# Nanobody substitutions against a DUF3846 domain-containing protein

The target is a DUF3846 domain-containing protein from a marine sediment metagenome.

Target sequence: MDAKPYVHKILKPDGTMVDCSPAGEYFTLEELRAAMDGGWVENINLSGGFVMIIDEEGRLKELPRNNLATELVGVPGVYIVGNALVCLDKGEELG

Starting nanobody, numbered sequentially along the chain: QVQLVESGGGLVQPGGSLRLSCVASGFTGIFLNSNWFRQAPGKEREFVAGVTKFSGRTYYADSVKGRFTVSRDDAKNTVYLQMNSLKPEDTGVYYCKRFAVEALRSLWGQGTQVTVSS

Backbone model:
């Protein structure tokens, strides 16, 4: 019964953060798309065991720069646009 | 259970080519970004190349741009890395990393050795 409740956050371009929880145990693809206002998604690796989900066509759509998400990625020359969902990456390989 | 298995590594002379494969087994969901990393002895693991699921957009480290090509064949659950014009600096263990959306987790392969030497 022990859970490690991390509350996933959508980082918005306006600097706000919104809690985002899956309806079931894990997000569905459709829930991830909804967090990106219907966009198709890609992921970016973060430190500390986190992953960021973003709109893979955000620059083509000219979405606004997300300064908070950009700082979280922390890579010179890389910037994030649009909504950014920050999740705990459960990347343990369990057989 | 889900496994990623890299293959295609080996010993090659400078200027040569290798094609790496990363085959996923035991998985029926969707992988998003599918990436290659490498690690030389005594160095940190570094990003090499990646490809997105939906648009197929590719990303490359500056050190490999123009020489390496990443691709994916989702019907075969496989990601490839074509490595051309290899240099001694490309030597290292190459790892496949794929993000499984329905499990909300990254998976790593165990690596394949690439050695570029005269």
């Amino acid at each position: 019964m022990d859970a490690k409740p991390y509350v996933h956050k959508i980082l918005k371009p306006d600097g706000t953060m919104v809690d985002c929880s899956p309806a079931g145990e894990y997000f569905t693809l459709e829930e991830l798309r909804a967090a990106m206002d219907g966009g198709w998604v890609e992921n970016i690796n973060l430190s500390g065991g986190f992953v960021m989900i973003i709109d893979e066509e955000g620059r083509l759509k000219e979405l606004p720069r997300n300064n908070l998400a950009t700082e979280l990625v922390g890579v010179p020359g890389v910037y994030i646009v649009g909504n950014a969902l920050v999740c705990l990456d459960k990347g343990e390989e369990l057989g | 259970q889900v496994q990623l298995v890299e293959s295609g590594g080996g010993l090659v002379q400078p200027g040569g080519s290798l094609r790496l494969s990363c085959v996923a087994s035991g998985f029926t969901g969707i992988f998003l970004n599918s990436n290659w990393f490498r690690q030389a002895p005594g160095k940190e693991r570094e990003f090499v190349a990646g490809v997105t699921k939906f648009s197929g957009r590719t990303y490359y480290a500056d050190s490999v741009k123009g020489r390496f090509t990443v691709s994916r064949d989702d019907a075969k659950n496989t990601v490839y890395l074509q490595m051309n014009s290899l240099k001694p600096e490309d030597t290292g263990v190459y790892y496949c990393k794929r993000f499984a959306v329905e499990a909300l987790r990254s998976l790593w392969g165990q690596g394949t050795q690439v050695t570029v030497s005269s």

Every structure and outcome here is a model's prediction, and none comes from an experiment.

## Round 1: I30T

Benchmarked against the starting design, the I30T variant ranks higher for predicted binding. Binder position 30, in CDR1, only grazes target L29 with either side chain, and binder N33 loses its hydrogen bond to target E42. The contacts do not explain the gain, though a small polar residue may suit this lightly engaged site. I30T becomes the incumbent.

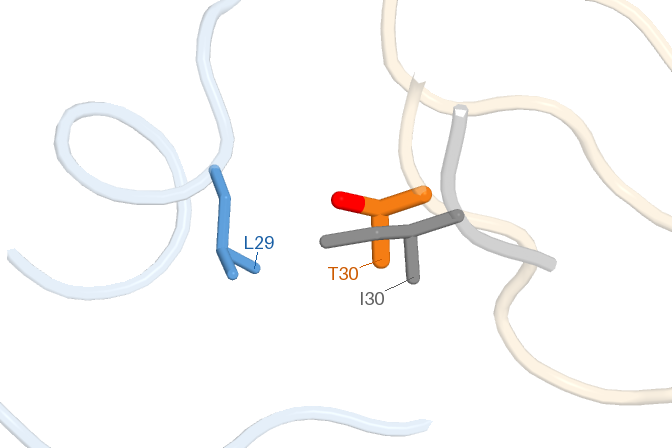
I30T beside target L29, with the old side chain in gray, the new one in orange and target residues in blue. Here and below, any dashes link polar atoms that lie close in one sampled model; the discussion ignores those that don't recur across predictions.

## Round 2: S106Y

The S106Y variant, set against the incumbent, is predicted to be a far weaker binder. In CDR3, S106 hydrogen-bonds to target D89 through both backbone and side chain. Tyrosine gives up both bonds, instead bonding to target N43 and resting on N45. Binder K97 loses its bond to N45, and binder T52 and Y59 lose their contacts with target E42. The large ring probably disturbs the fit well beyond its own site.

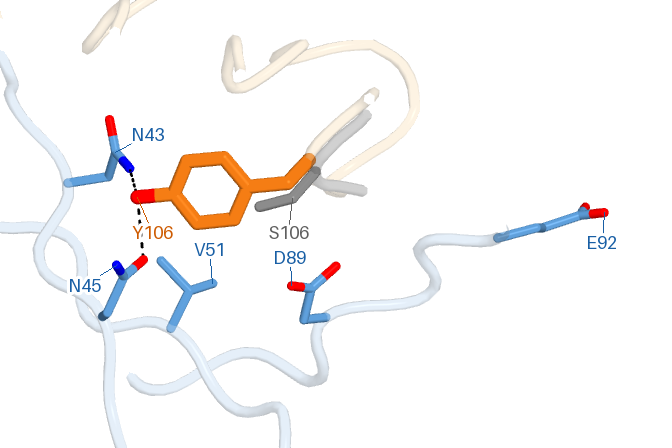
S106Y with target N43, N45, V51, D89 and E92.

## Round 3: T30P

Of the two, the incumbent and the T30P variant, the better predicted binder is the incumbent. Proline brushes target L29 just as threonine does, so the contacts offer no explanation. Its rigid ring and missing backbone NH may restrict CDR1 unfavorably.

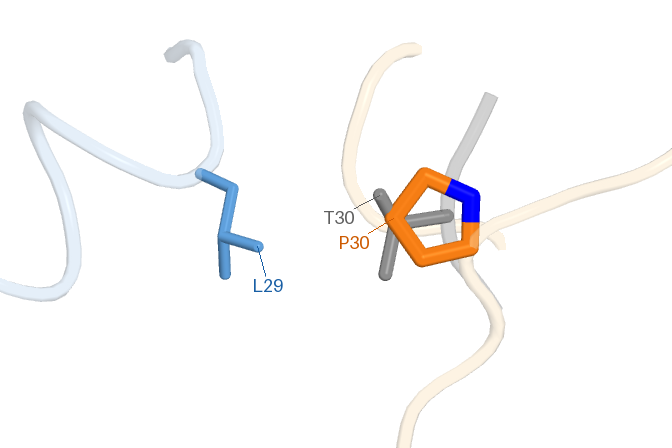
T30P beside target L29.

## Round 4: E102D

Benchmarked against the incumbent, the E102D variant ranks lower for predicted binding. Binder E102, in CDR3, lies at the fringe of target Y26, F27 and L29. Aspartate keeps the charge but is one methylene shorter and no longer reaches L29. Reach may matter here, although such faint contacts are thin evidence.

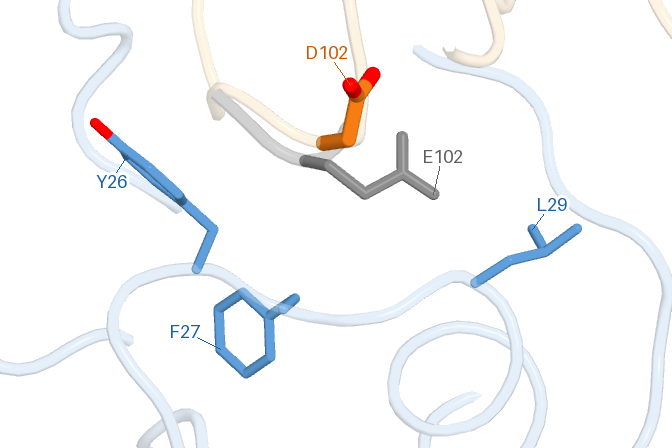
E102D with target Y26, F27 and L29.

## Round 5: F54L

The F54L variant, set against the incumbent, is expected to bind far more weakly. In CDR2, F54 lies against a hydrophobic patch formed by target L29, W40 and V41. Leucine retains only W40, and a new contact between binder R105 and target G91 does not compensate. The patch seems to need the broad face of a ring, which a smaller aliphatic side chain cannot supply.

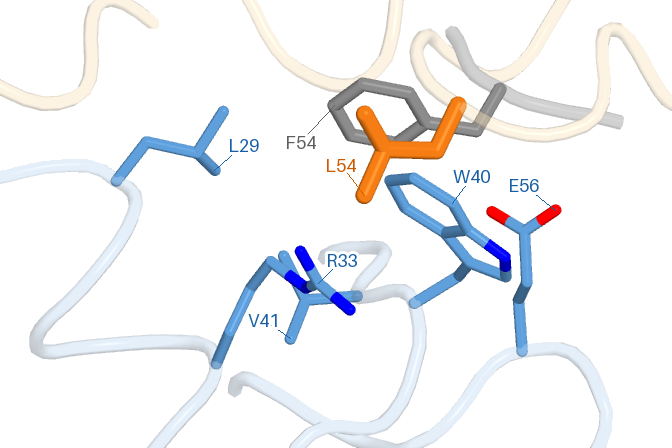
F54L with target L29, R33, W40, V41 and E56.

## Round 6: R105E

Between the incumbent and the R105E variant, the prediction favors the incumbent. Both side chains at this CDR3 position rest against target K90, and glutamate forms no salt bridge with it. Binder N33 regains its bond to target E42 and binder F54 picks up target E56, so the contacts do not account for the decline. Reversing the charge may be costly near the acidic target residues D89 and E92.

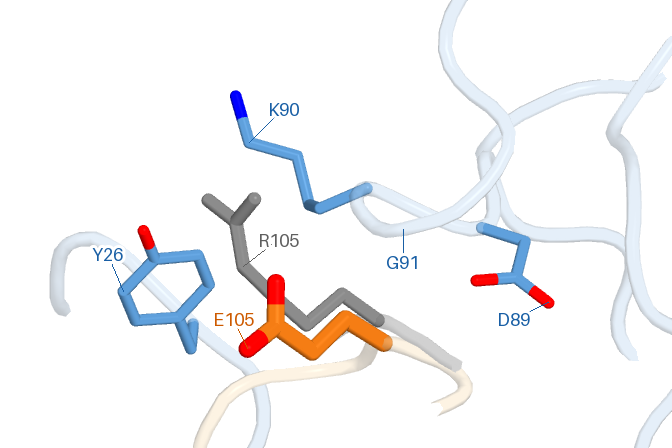
R105E with target Y26, D89, K90 and G91.

## Round 7: F99L

Benchmarked against the incumbent, the F99L variant ranks lower for predicted binding. Binder F99, in CDR3, spans target N43, V51 and D89, whereas leucine reaches only N43. Its neighbors adjust: binder V101 trades target L32 for L29, binder L104 leaves target Y26, and binder R105 meets target G91. The ring probably both covers the target's strands and supports the arrangement of the loop.

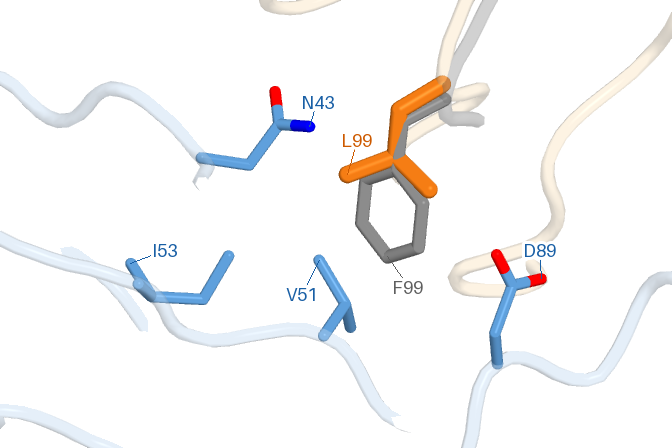
F99L with target N43, V51, I53 and D89.

## Round 8: T52Y

The T52Y variant, set against the incumbent, is a far weaker binder in the model. Threonine and tyrosine both sit against target E42 from this CDR2 position. With tyrosine, however, two hydrogen bonds disappear: binder S55 to target E56, and binder Y59 to E42. The substitution appears to unsettle the polar network that serves these two glutamates.

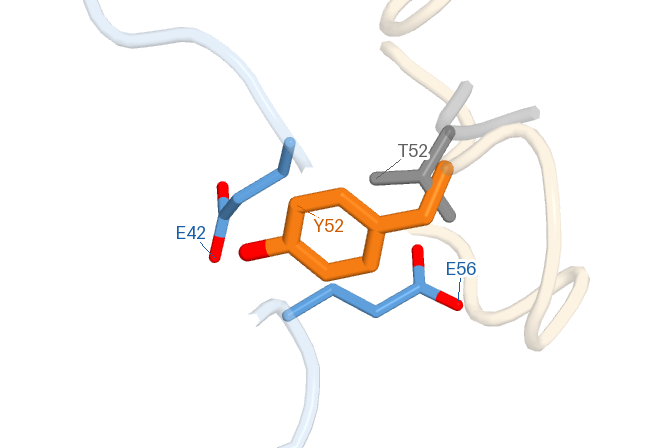
T52Y with target E42 and E56.

## Round 9: L32D

Of the two, the incumbent and the L32D variant, the better predicted binder is by far the incumbent. Binder L32, in CDR1, lies along the target strand at V41, E42 and N43. The aspartate variant yields no reliable pose, so its contacts are unknown. Placing a carboxylate against a valine and beside a glutamate plausibly costs hydrophobic packing and adds repulsion.

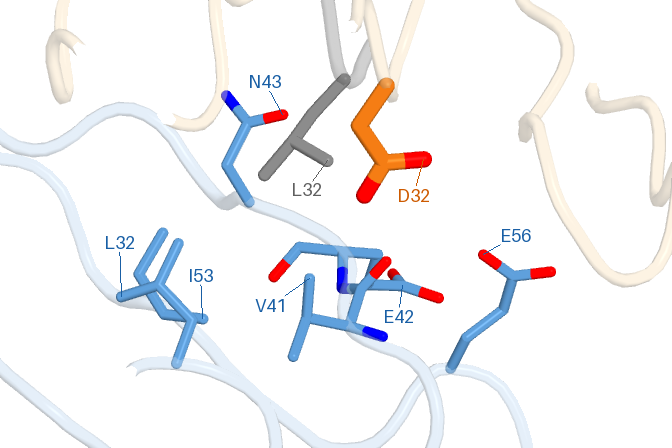
Binder L32D with target L32, V41, E42, N43, I53 and E56.

## Round 10: A103W

Benchmarked against the incumbent, the A103W variant ranks lower for predicted binding. Binder A103, in CDR3, only skims target Y26 and K90. Tryptophan settles against Y26 and binder R105 gains target G91, but binder L104 loses its own contact with Y26. The indole may simply displace a useful neighbor.

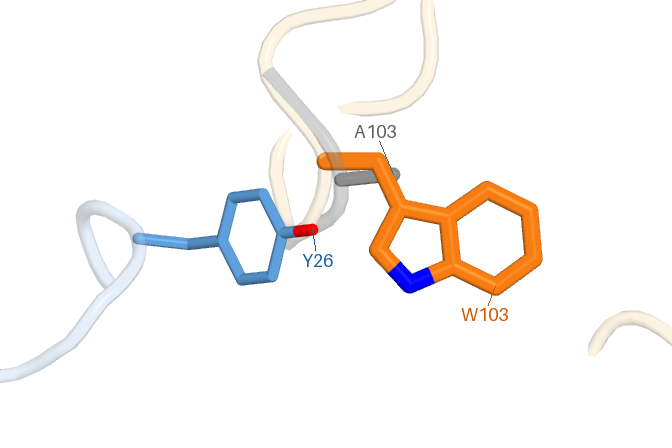
A103W beside target Y26.

## Round 11: T52N

The T52N variant, set against the incumbent, is predicted to bind far more weakly. Asparagine keeps threonine's packing on target E42 and adds a hydrogen bond to it, but binder Y59 loses its bond to that same glutamate. T52Y also breaks the Y59 bond, which suggests that threonine's value lies partly in letting Y59 reach E42.

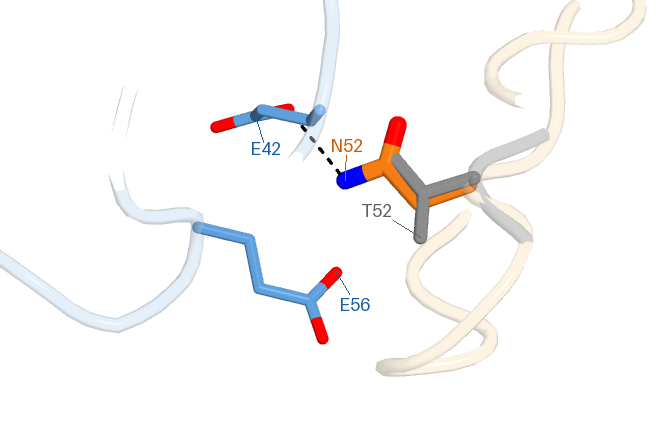
T52N with target E42 and E56.

## Round 12: S106W

Between the incumbent and the S106W variant, the prediction strongly favors the incumbent. Tryptophan keeps the backbone bond to target D89, packs against target N43, N45 and D89, and hydrogen-bonds to N45. Binder F54 and S55 also gain contacts with target E56, and binder R105 with target G91. However, serine's side-chain bond to D89 is gone, as is the bond from binder framework residue W108 to target E92. Taken with S106Y, this suggests that a small hydroxyl placed at D89 is worth more than extra contact area.

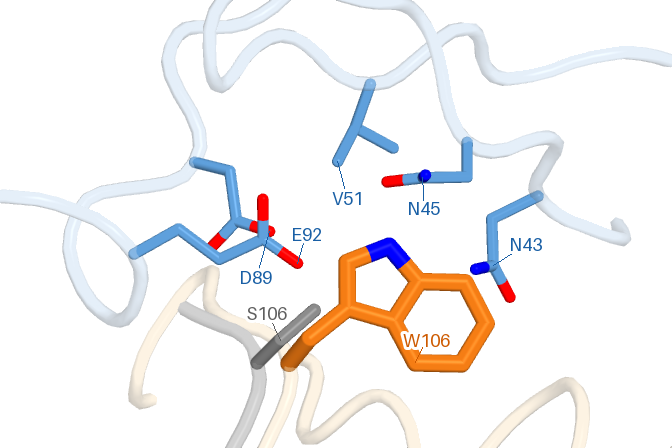
S106W with target N43, N45, V51, D89 and E92.

## Round 13: L104Q

Benchmarked against the incumbent, the L104Q variant ranks higher for predicted binding. In CDR3, L104 rests on target Y26, F27 and C87 and forms a backbone-to-backbone hydrogen bond with target K90. Glutamine gives up F27, keeps the rest and adds a hydrogen bond to the backbone of target L88. Elsewhere, binder R105 bonds to Y26, binder N33 recovers its bond to target E42, and binder F54 trades target V41 for E56.

Glutamine probably suits this site because its methylenes still pack while its amide satisfies a backbone polar group, which leucine cannot do. I30T/L104Q becomes the incumbent.

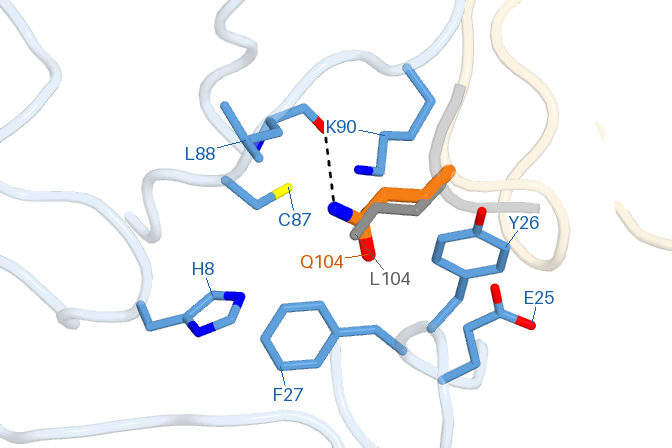
L104Q with target Y26, F27, C87, L88 and K90.

## Round 14: A103Y

The A103Y variant, set against the incumbent, is predicted to be a roughly equivalent binder. Like alanine, tyrosine makes only glancing contact with target Y26 and K90. The position can therefore hold a ring, but neither aromatic tried here brings a benefit. The incumbent keeps alanine.

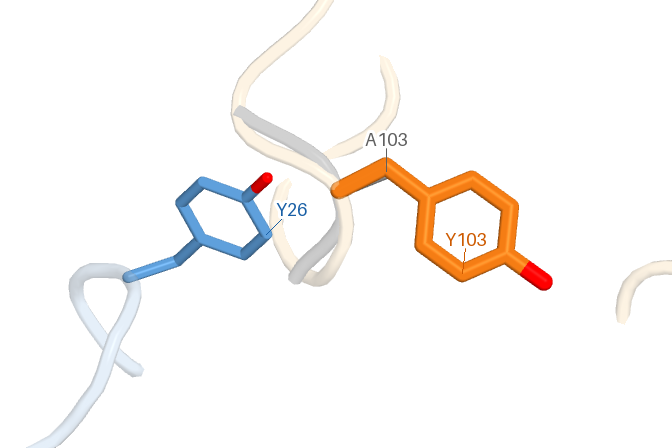
A103Y beside target Y26.

## Round 15: F54D

Of the two, the incumbent and the F54D variant, the incumbent is expected to bind far better. Binder F54 now lies against target L29, W40 and E56. With aspartate the nanobody shifts its pose, and position 54 merely brushes target N45. Binder L32 loses its packing on target E42, and binder T52 its hydrogen bond to E56. As with F54L, losing the ring is the likely cause, perhaps compounded by a negative charge near E56.

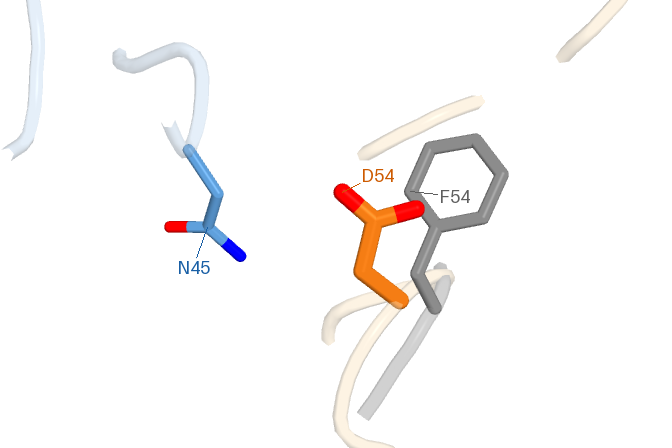
F54D with target N45, the incumbent superimposed on the variant's pose.

## Round 16: F99I

Benchmarked against the incumbent, the F99I variant ranks far lower for predicted binding. No trustworthy pose emerges, so it is unclear what replaces the contacts of F99 with target N43, V51 and D89. Together with F99L, the result suggests that hydrophobicity alone cannot stand in for the ring's reach and flat shape.

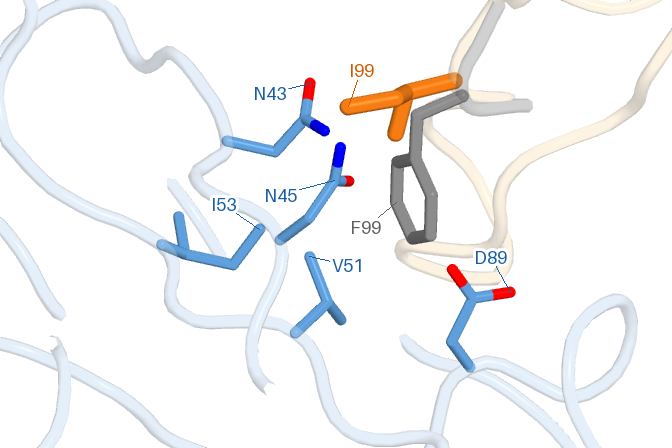
F99I with target N43, N45, V51, I53 and D89, the variant superimposed on the incumbent's pose.

## The final design

The best design overall carries I30T/L104Q. It ranks far above the starting nanobody for predicted binding, and its interface is modelled with confidence.

Final sequence: QVQLVESGGGLVQPGGSLRLSCVASGFTGTFLNSNWFRQAPGKEREFVAGVTKFSGRTYYADSVKGRFTVSRDDAKNTVYLQMNSLKPEDTGVYYCKRFAVEAQRSLWGQGTQVTVSS

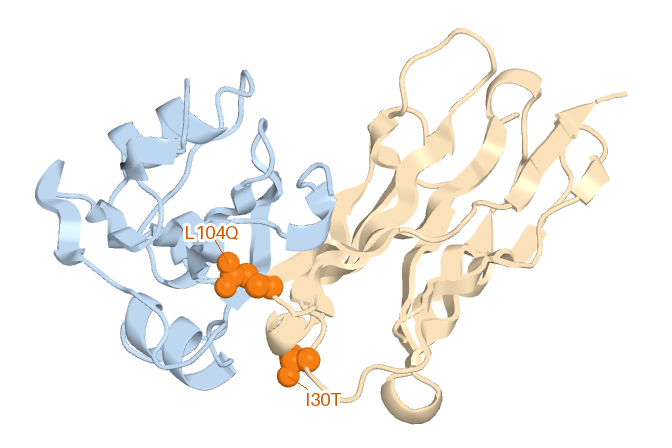
The final complex, with the target in pale blue, the binder in pale orange and the substituted side chains as orange spheres.

## What this target wants from a binder

The predictions favor phenylalanine at two binder positions: F54 against target L29 and W40, and F99 across target N43, V51 and D89. They also favor hydrophobic L32 on the binder, lying along the target strand from V41 to N43.

Around these anchors, the models prefer well-placed polar groups. Binder N33, T52, S55 and Y59 engage target E42, N43 and E56, with threonine preferred at 52. Small S106 bonds to target D89, while Q104 combines packing with a bond to the backbone of target L88. Binder K97 and W108 also bond to the target, K97 to N45 and both to E92, though neither is varied here. At the margins, threonine is favored at binder position 30, glutamate at 102 and arginine at 105, for less certain reasons.

The predictions argue against aliphatic replacements for either phenylalanine, acidic residues at binder positions 32, 54 and 105, large rings at 52 and 106, asparagine at 52, proline at 30 and tryptophan at 103. They tend to favor a new contact when the hydrogen bonds around it survive.